Q: What are the two sequences?

A: The target, an outer membrane protein beta-barrel domain from Polyangiaceae: MTPAPTGATPAGQTAAPPSAGPDAPIKVEPRYKGRTSRYITWDANIEGALGYSFEGDHHLSGFGRVRGGLLFVNEEDIQAPAFRAVGLTYEISEFTPATFGLQAEFLSLNSGAWIQAGAMIDIQPRPGFMLGAGLSLLGVEAQVRWSEGDGAFIAVYGKLRIPLGIIGVALRD

The starting minibinder, with two helices: SLEELRRQFRKNMRRLIRNRQAYNQVKVLKALFGGELSEEYDAELAALDAEYEEIMARLEELRRQIEEAEA

In silico complex, binder last:
């Protein structure tokens, strides 16, 4: 039998008789929790964005991006809590043919809401960070980048995300 | 065998993730473009919910079988 971290048992023992009080509801038969399976799979999406860049003169800016990475799925959390995703990105914009990034993302399968944060660097190089949030297909993103000689500059975008699918293998822990 | 049961479980987990992603996409599309197409979007959402219930039932049965095989 899987171990339970609550201590009453024992062959399933509790201090009180089997009648439950209104205590923490987490301890009774936590086999599912104590044997939580974690599945790791791959996903990919493309993102397109339009917005404004404040580098030098204010101007329209946009990017296209491909993201691929790992999804961590906990079968006990599929209904309520958000997934955690880690991803690598490749981005093309009018400023540079290549920006590479690493992102973390929290998302909810129930609502489709997500937040993400990441670091990026282009080939010039200009390092930067991004922060994004949205709902399923739609989102917003802010970026800050540092250019040698020009300092930091900010861009803000409206973003469309299109999943390409779930690719890969789930592993049990 | 336990190995096959786990493989089937992973397959259905991928189906579940795809199903909920599609559901949330259609919800957004309905909010943006529903108007005259609302009935078609509602039909798609209902189909995805029906598939969701089937996937969840299969996952629950597979989980039971895996637990029996692990005992």
């Amino acid at each position: 039998m899987t171990p339970a971290p609550t201590g009453a048992t024992p062959a399933g023992q509790t201090a009180a008789p089997p009648s439950a009080g209104p205590d923490a509801p987490i301890k009774v038969e936590p086999r599912y929790k104590g044997r939580t399976s974690r599945y790791i799979t791959w996903d990919a999406n493309i993102e397109g964005a339009l917005g404004y860049s404040f580098e030098g003169d204010h101007h329209l800016s946009g990017f296209g991006r491909v993201r691929g990475g790992l999804l961590f799925v906990n079968e006990e959390d599929i209904q309520a809590p958000a997934f955690r995703a880690v991803g690598l990105t490749y981005e093309i914009s009018e400023f540079t043919p290549a920006t590479f990034g690493l992102q973390a993302e929290f998302l909810s399968l129930n609502s489709g809401a997500w937040i993400q944060a990441g670091a990026m660097i282009d080939i010039q190089p200009r390092p930067g960070f991004m922060l994004g949030a949205g709902l399923s297909l739609l989102g917003v993103e802010a970026q800050v980048r540092w250019s040698e000689g020009d300092g930091a500059f900010i861009a803000v975008y409206g973003k469309l995300r299109i999943p390409l699918g779930i690719i890969g293998v789930a592993l049990r822990d | 065998s336990l190995e096959e049961l786990r493989r089937q479980f992973r397959k259905n987990m991928r189906r579940l993730i795809r199903n909920r992603q599609a559901y949330n996409q259609v919800k957004v599309l309905k909010a943006l473009f529903g108007g005259e197409l609302s009935e078609e979007y509602d039909a798609e959402l209902a189909a995805l919910d029906a598939e969701y219930e089937e996937i969840m039932a299969r996952l629950e049965e597979l989980r039971r079988q895996i637990e029996e095989a692990e005992a």

Q: Where do they meet?

A: The binder's first helix lies across a largely nonpolar target surface, running from Tyr39 and Val73 past Leu109 to Leu135, Leu137 and Leu138. All structures and outcomes here are computed, not measured.

Q: Round 1 makes R6E, L29Y and R63W. What do the old residues touch?

A: Binder Leu29 rests on target Leu137, Arg63 grazes target Glu75, and Arg6 has no lasting partner. The mutations are predicted to destabilize the complex greatly, leaving no reliable pose. Tyrosine may fit poorly beside Leu137, though any of the three could be responsible.

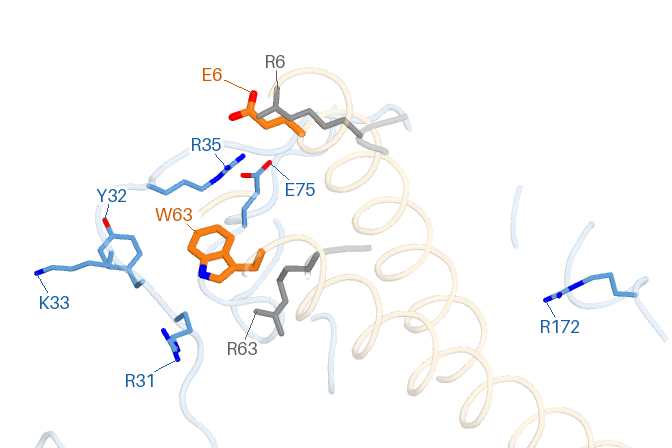
R63W and R6E near target Arg35 and Glu75, with old side chains gray, new ones orange and target residues blue. Only one of the repeated predictions is pictured each time, with dashes for its possible hydrogen bonds; the text goes by what most predictions agree on, which may be fewer bonds.

Q: What about R18E and N24Q in round 2?

A: Binder Arg18 brushes target Ile166, while Asn24 hydrogen-bonds to the backbone of target Leu109 and contacts Gly112. This pair is predicted to destabilize the complex, and the pose is uncertain. Glutamine's extra carbon may put the amide out of position.

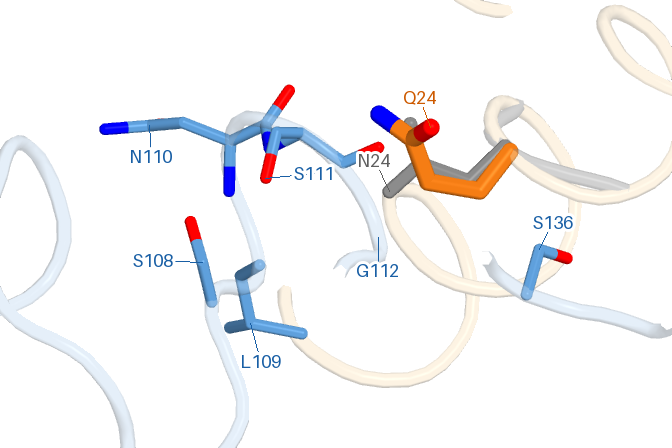
N24Q overlaid on the earlier pose, with target Leu109 and Gly112.

Q: And round 3, Q25L with V28P?

A: Binder Gln25 makes a backbone hydrogen bond to target Ser136 and touches Leu137; Val28 nestles among target Leu135, Leu137 and Leu138. Strong destabilization is predicted, with no dependable pose. Proline lacks the backbone NH a helix needs, making it the likelier cause.

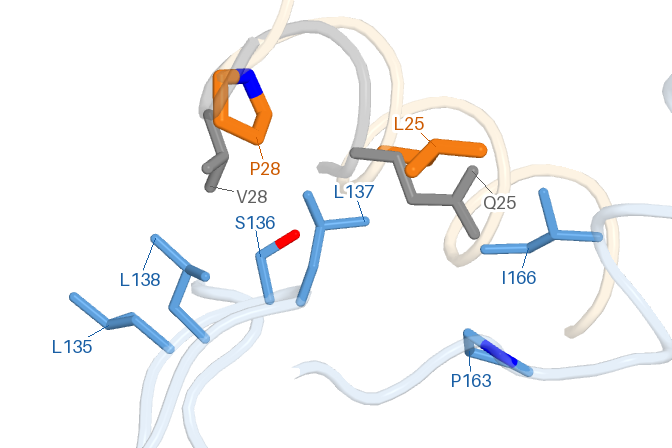
Q25L and V28P beside target Leu135, Ser136, Leu137 and Leu138.

Q: Round 4 combines N24S, Q25I and R63Q.

A: The old residues meet target Leu109, Ser136 and, faintly, Glu75, respectively. The changes are predicted to destabilize the complex severely, and no clear pose emerges. Serine may be too short for the backbone bond, or branched isoleucine may crowd its neighbors.

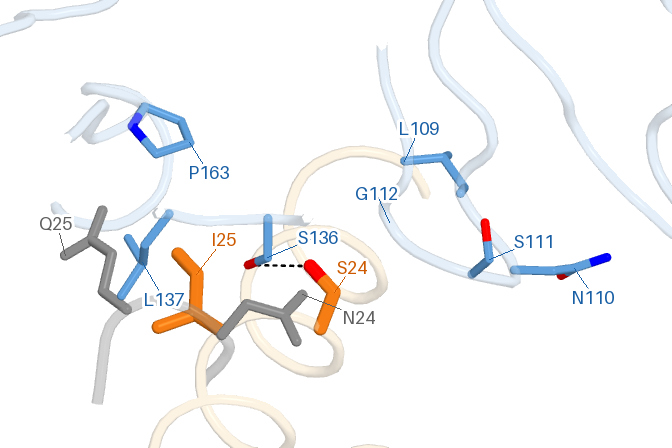
N24S and Q25I with target Leu109, Gly112, Ser136 and Leu137.

Q: How do R18V and R20M fare in round 5?

A: Binder Arg18 skims target Ile166, and Arg20 leans on target Leu109. The pair is predicted to stabilize the complex and becomes the running best. In a shifted pose, Met20 reaches both Ile78 and Leu109, Val18 has no stable contact, and binder Arg14 bonds to target Trp42's backbone. A long, uncharged chain plausibly suits that greasy patch, though neither mutation is tested alone.

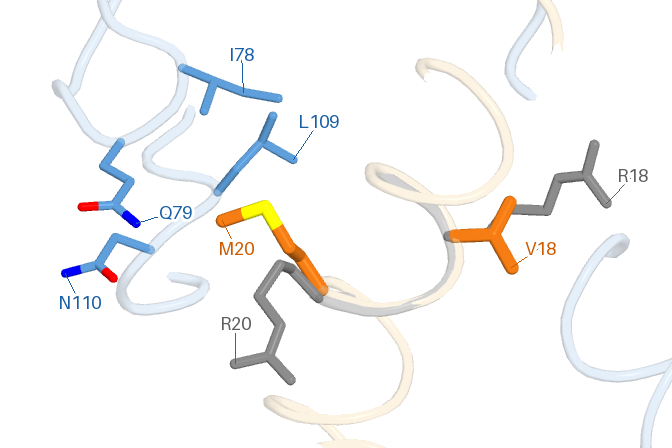
R20M and R18V near target Ile78 and Leu109, with the old binder overlaid on the new pose.

Q: Round 6 brings M20N, Q21A and E67I.

A: Binder Met20 spans target Ile78 and Leu109, Gln21 lightly touches several target residues including Pro163, and Glu67 grazes target Tyr32. A large destabilization is predicted, without a trustworthy pose. Short, polar asparagine probably cannot cover the patch as methionine does.

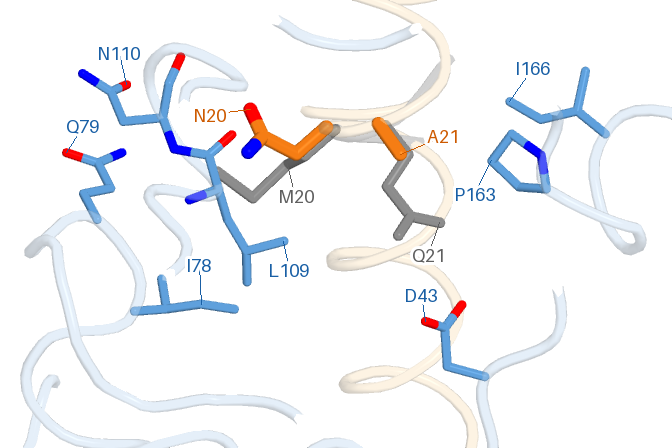
M20N and Q21A overlaid on the earlier pose, with target Ile78, Leu109 and Pro163.

Q: What of R10V, N24K and E70K in round 7?

A: Binder Arg10 lies against target Tyr39, Asn24 bonds to target Leu109's backbone, and Glu70 forms a salt bridge with target Arg35. The trio is predicted to destabilize the complex sharply, leaving its pose unresolved. Lysine could spoil the backbone bond at 24 or repel Arg35 at 70.

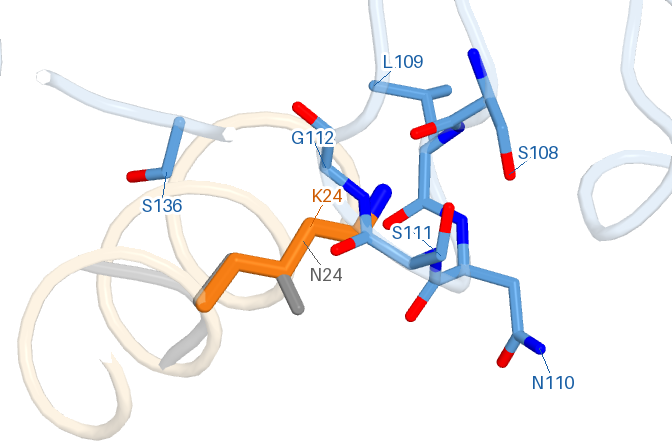
N24K overlaid on the earlier pose, with target Leu109, Ser111 and Gly112.

Q: Round 8 tries M13Y, Q25N and L29M.

A: Binder Met13 now only skims target Val73, Glu75 and Ile78; Gln25 and Leu29 share target Leu137. These mutations are predicted to destabilize the complex. Tyr13 presses on those three residues and Tyr39, and Asn25 adds a bond to Ser136, but the pose moves and binder Ile17 loses Val73. The added bulk may displace the helix.

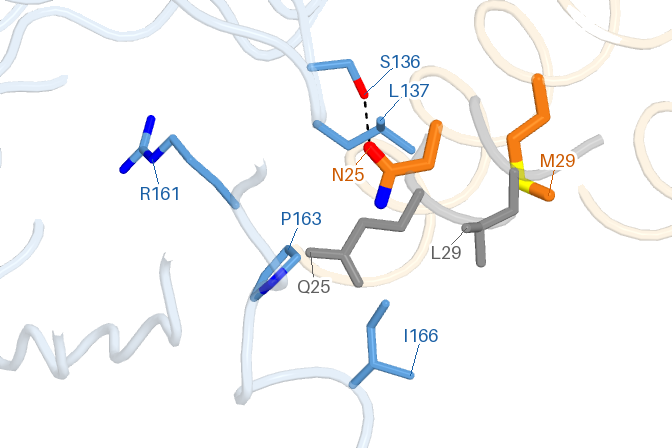
Q25N and L29M beside target Ser136 and Leu137.

Q: And Q25A with D49A in round 9?

A: Binder Gln25 meets target Ser136 and Leu137, while Asp49 has no regular partner. Stabilization is predicted, so this becomes the running best. Ala25 keeps both contacts, since a backbone bond needs no side chain, and Ala49 stays free. The pose shifts, bringing binder Val18 onto target Gly165 and breaking the Arg35 salt bridge. Small, helix-favoring alanine may let the helix settle better.

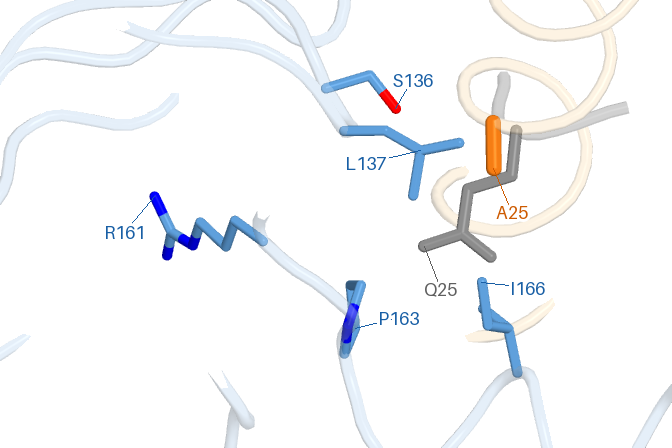
Q25A with target Ser136, Leu137 and Pro163.

Q: Round 10 makes F9K, Q21D and E53N.

A: Binder Phe9 sits against target Glu75 and Gln21 against target Pro163; Glu53 has no consistent contact. The set is predicted to stabilize the complex and is carried forward. Lys9 forms a salt bridge with Glu75, Asp21 keeps Pro163, and Asn53 grazes target Ala20. Pairing opposite charges is a plausible reason, though the credit cannot be divided.

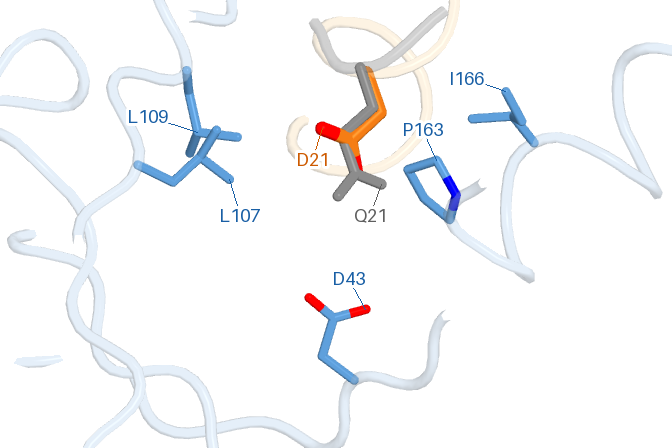
Q21D with target Leu109, Pro163 and Ile166.

Q: What do A47K and E67D do in round 11?

A: Neither old residue holds the target. Predicted stability is about unchanged, so the running best stands. Binder Lys47 pairs with target Asp173 and Asp67 brushes target Tyr32, but binder Glu44 also nears Asp173, perhaps cancelling the gain.

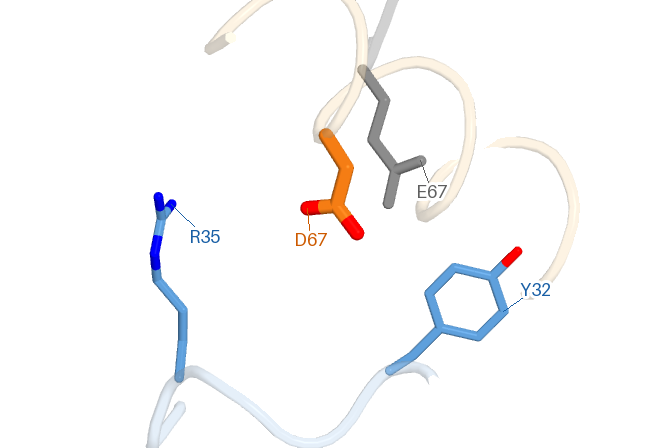
E67D near target Tyr32 and Arg35.

Q: Round 12 pairs R10N with E60K.

A: Binder Arg10 lies on target Tyr39 and makes a backbone hydrogen bond with it; Glu60 has no partner. The complex is predicted to be about as stable, and neither mutation is kept. Asn10 preserves both interactions and Lys60 stays free, suggesting arginine's charge is dispensable here.

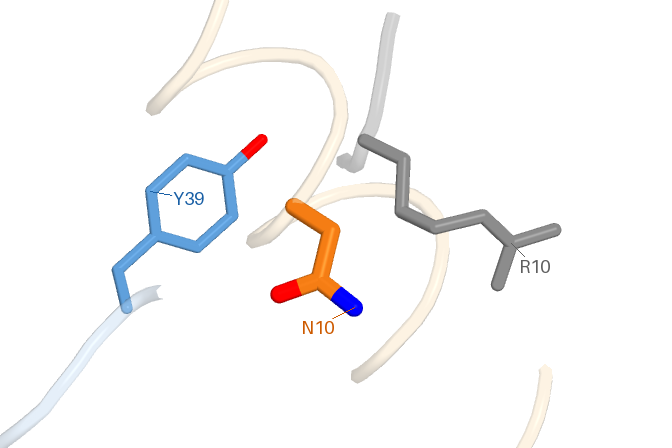
R10N beside target Tyr39.

Q: And L29K with L45F in round 13?

A: Binder Leu29 covers target Leu137, while Leu45 makes no lasting contact. The pair is predicted to destabilize the complex. Lys29 hardly reaches Leu137 and Phe45 finds no partner. Although the Arg35 salt bridge returns, it apparently cannot replace the nonpolar contact.

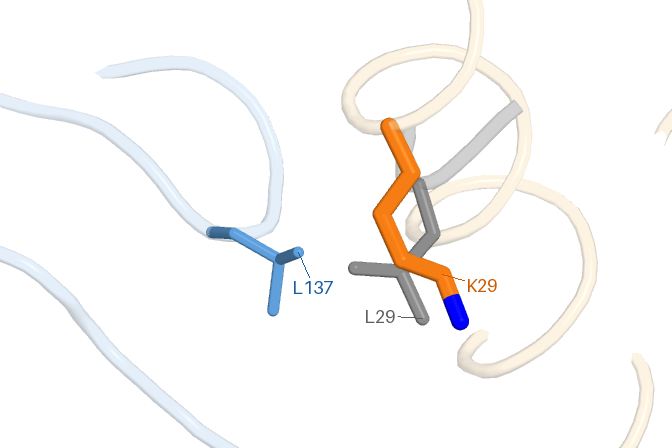
L29K beside target Leu137.

Q: Round 14 makes N24M and A25I.

A: Binder Asn24 bonds to target Leu109's backbone, and Ala25 to target Ser136. Marked destabilization is predicted. Met24 touches target Ser111 and Gly112, and Ile25 touches Leu137 and Pro163, but both hydrogen bonds vanish, as does binder Arg14's bond to target Trp42. Bulkier side chains seem to push the helix out of bonding position.

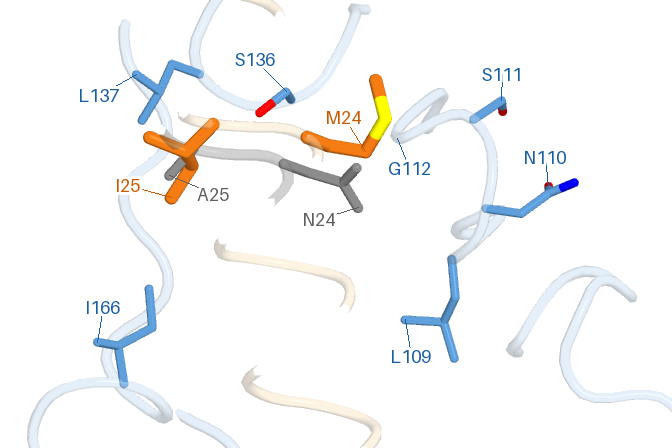
N24M and A25I with target Leu109, Gly112, Ser136 and Leu137.

Q: How about M20L and D21A in round 15?

A: Binder Met20 bridges target Ile78 and Leu109, and Asp21 contacts target Pro163. The mutations are predicted to destabilize the complex. Leu20 trades Ile78 for target Pro22, Ala21 only grazes Pro163, and binder Ile17 loses Leu109. Both replacements may lack the necessary reach.

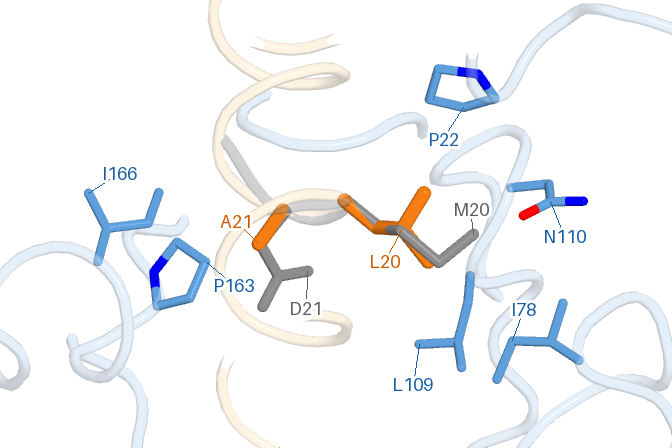
M20L and D21A near target Pro22, Ile78, Leu109 and Pro163, with the old binder overlaid on the new pose.

Q: Round 16 combines F33L, D42N and E60K.

A: None of these binder residues engages the target steadily. The predicted effect is neutral, and the running best remains. The replacements make no firm contacts either, which probably explains it.

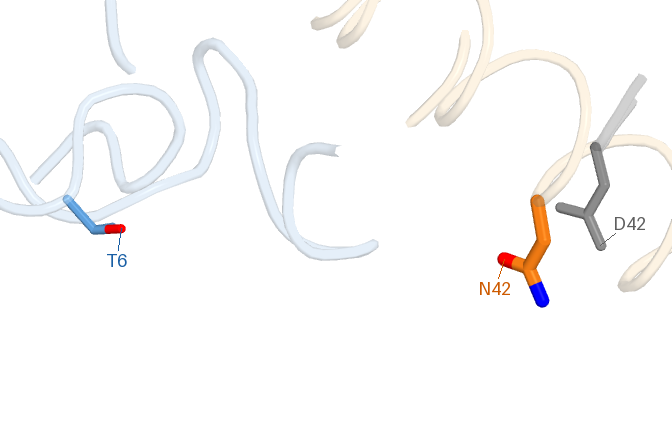
D42N with target Thr6.

Q: And R14Q with I17V in round 17?

A: Binder Arg14 bonds to target Trp42's backbone, and Ile17 sits among target Tyr39, Leu71, Val73 and Leu109. Little change in stability is predicted, so neither is adopted. Gln14 bonds to Tyr39 instead, and Val17 retains only Leu109. The contacts don't explain why that loss costs so little.

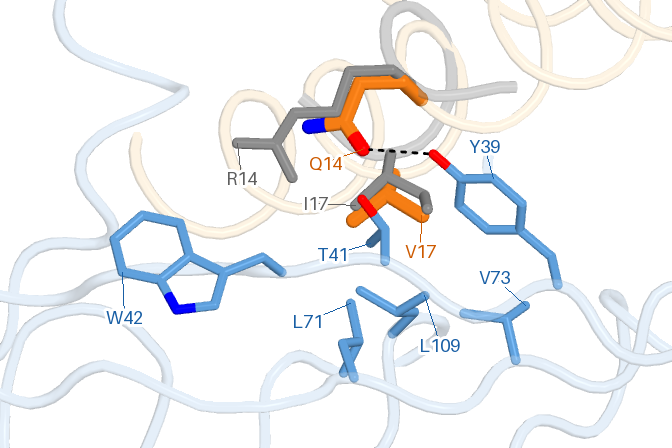
I17V and R14Q with target Tyr39, Trp42, Leu71, Val73 and Leu109.

Q: Which design is best overall?

A: The one from round 10, carrying F9K, R18V, R20M, Q21D, Q25A, D49A and E53N. It is predicted to form a far more stable complex than the start, with a confidently modelled interface: SLEELRRQKRKNMRRLIVNMDAYNAVKVLKALFGGELSEEYDAELAALAAEYNEIMARLEELRRQIEEAEA

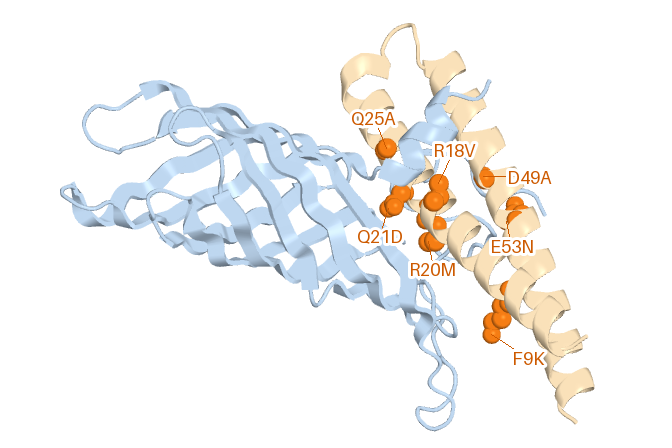
The final complex, target pale blue and binder pale orange, with side chains that differ from the start as orange spheres.

Q: So what does this target want from a binder?

A: The predictions favor a helix that covers nonpolar patches and hydrogen-bonds through backbone groups. Binder Met13 and Ile17 occupy the area around target Tyr39, Met20 spans Ile78 and Leu109, and Val28, Leu29 and Leu32 cover Leu135, Leu137 and Leu138. Between them, the favored residues are binder Asp21 against target Pro163, Asn24 for Leu109's backbone and a small Ala25 beside Ser136. At one end, binder Lys9 complements target Glu75.

Positions 10, 14 and 17 tolerate some substitution, as do several away from the interface. The predictions argue against replacing Asn24 or Leu29, bulky branched residues at 25, shorter ones at 20, alanine at 21 and proline within the helix, though each of these was tried only alongside other mutations.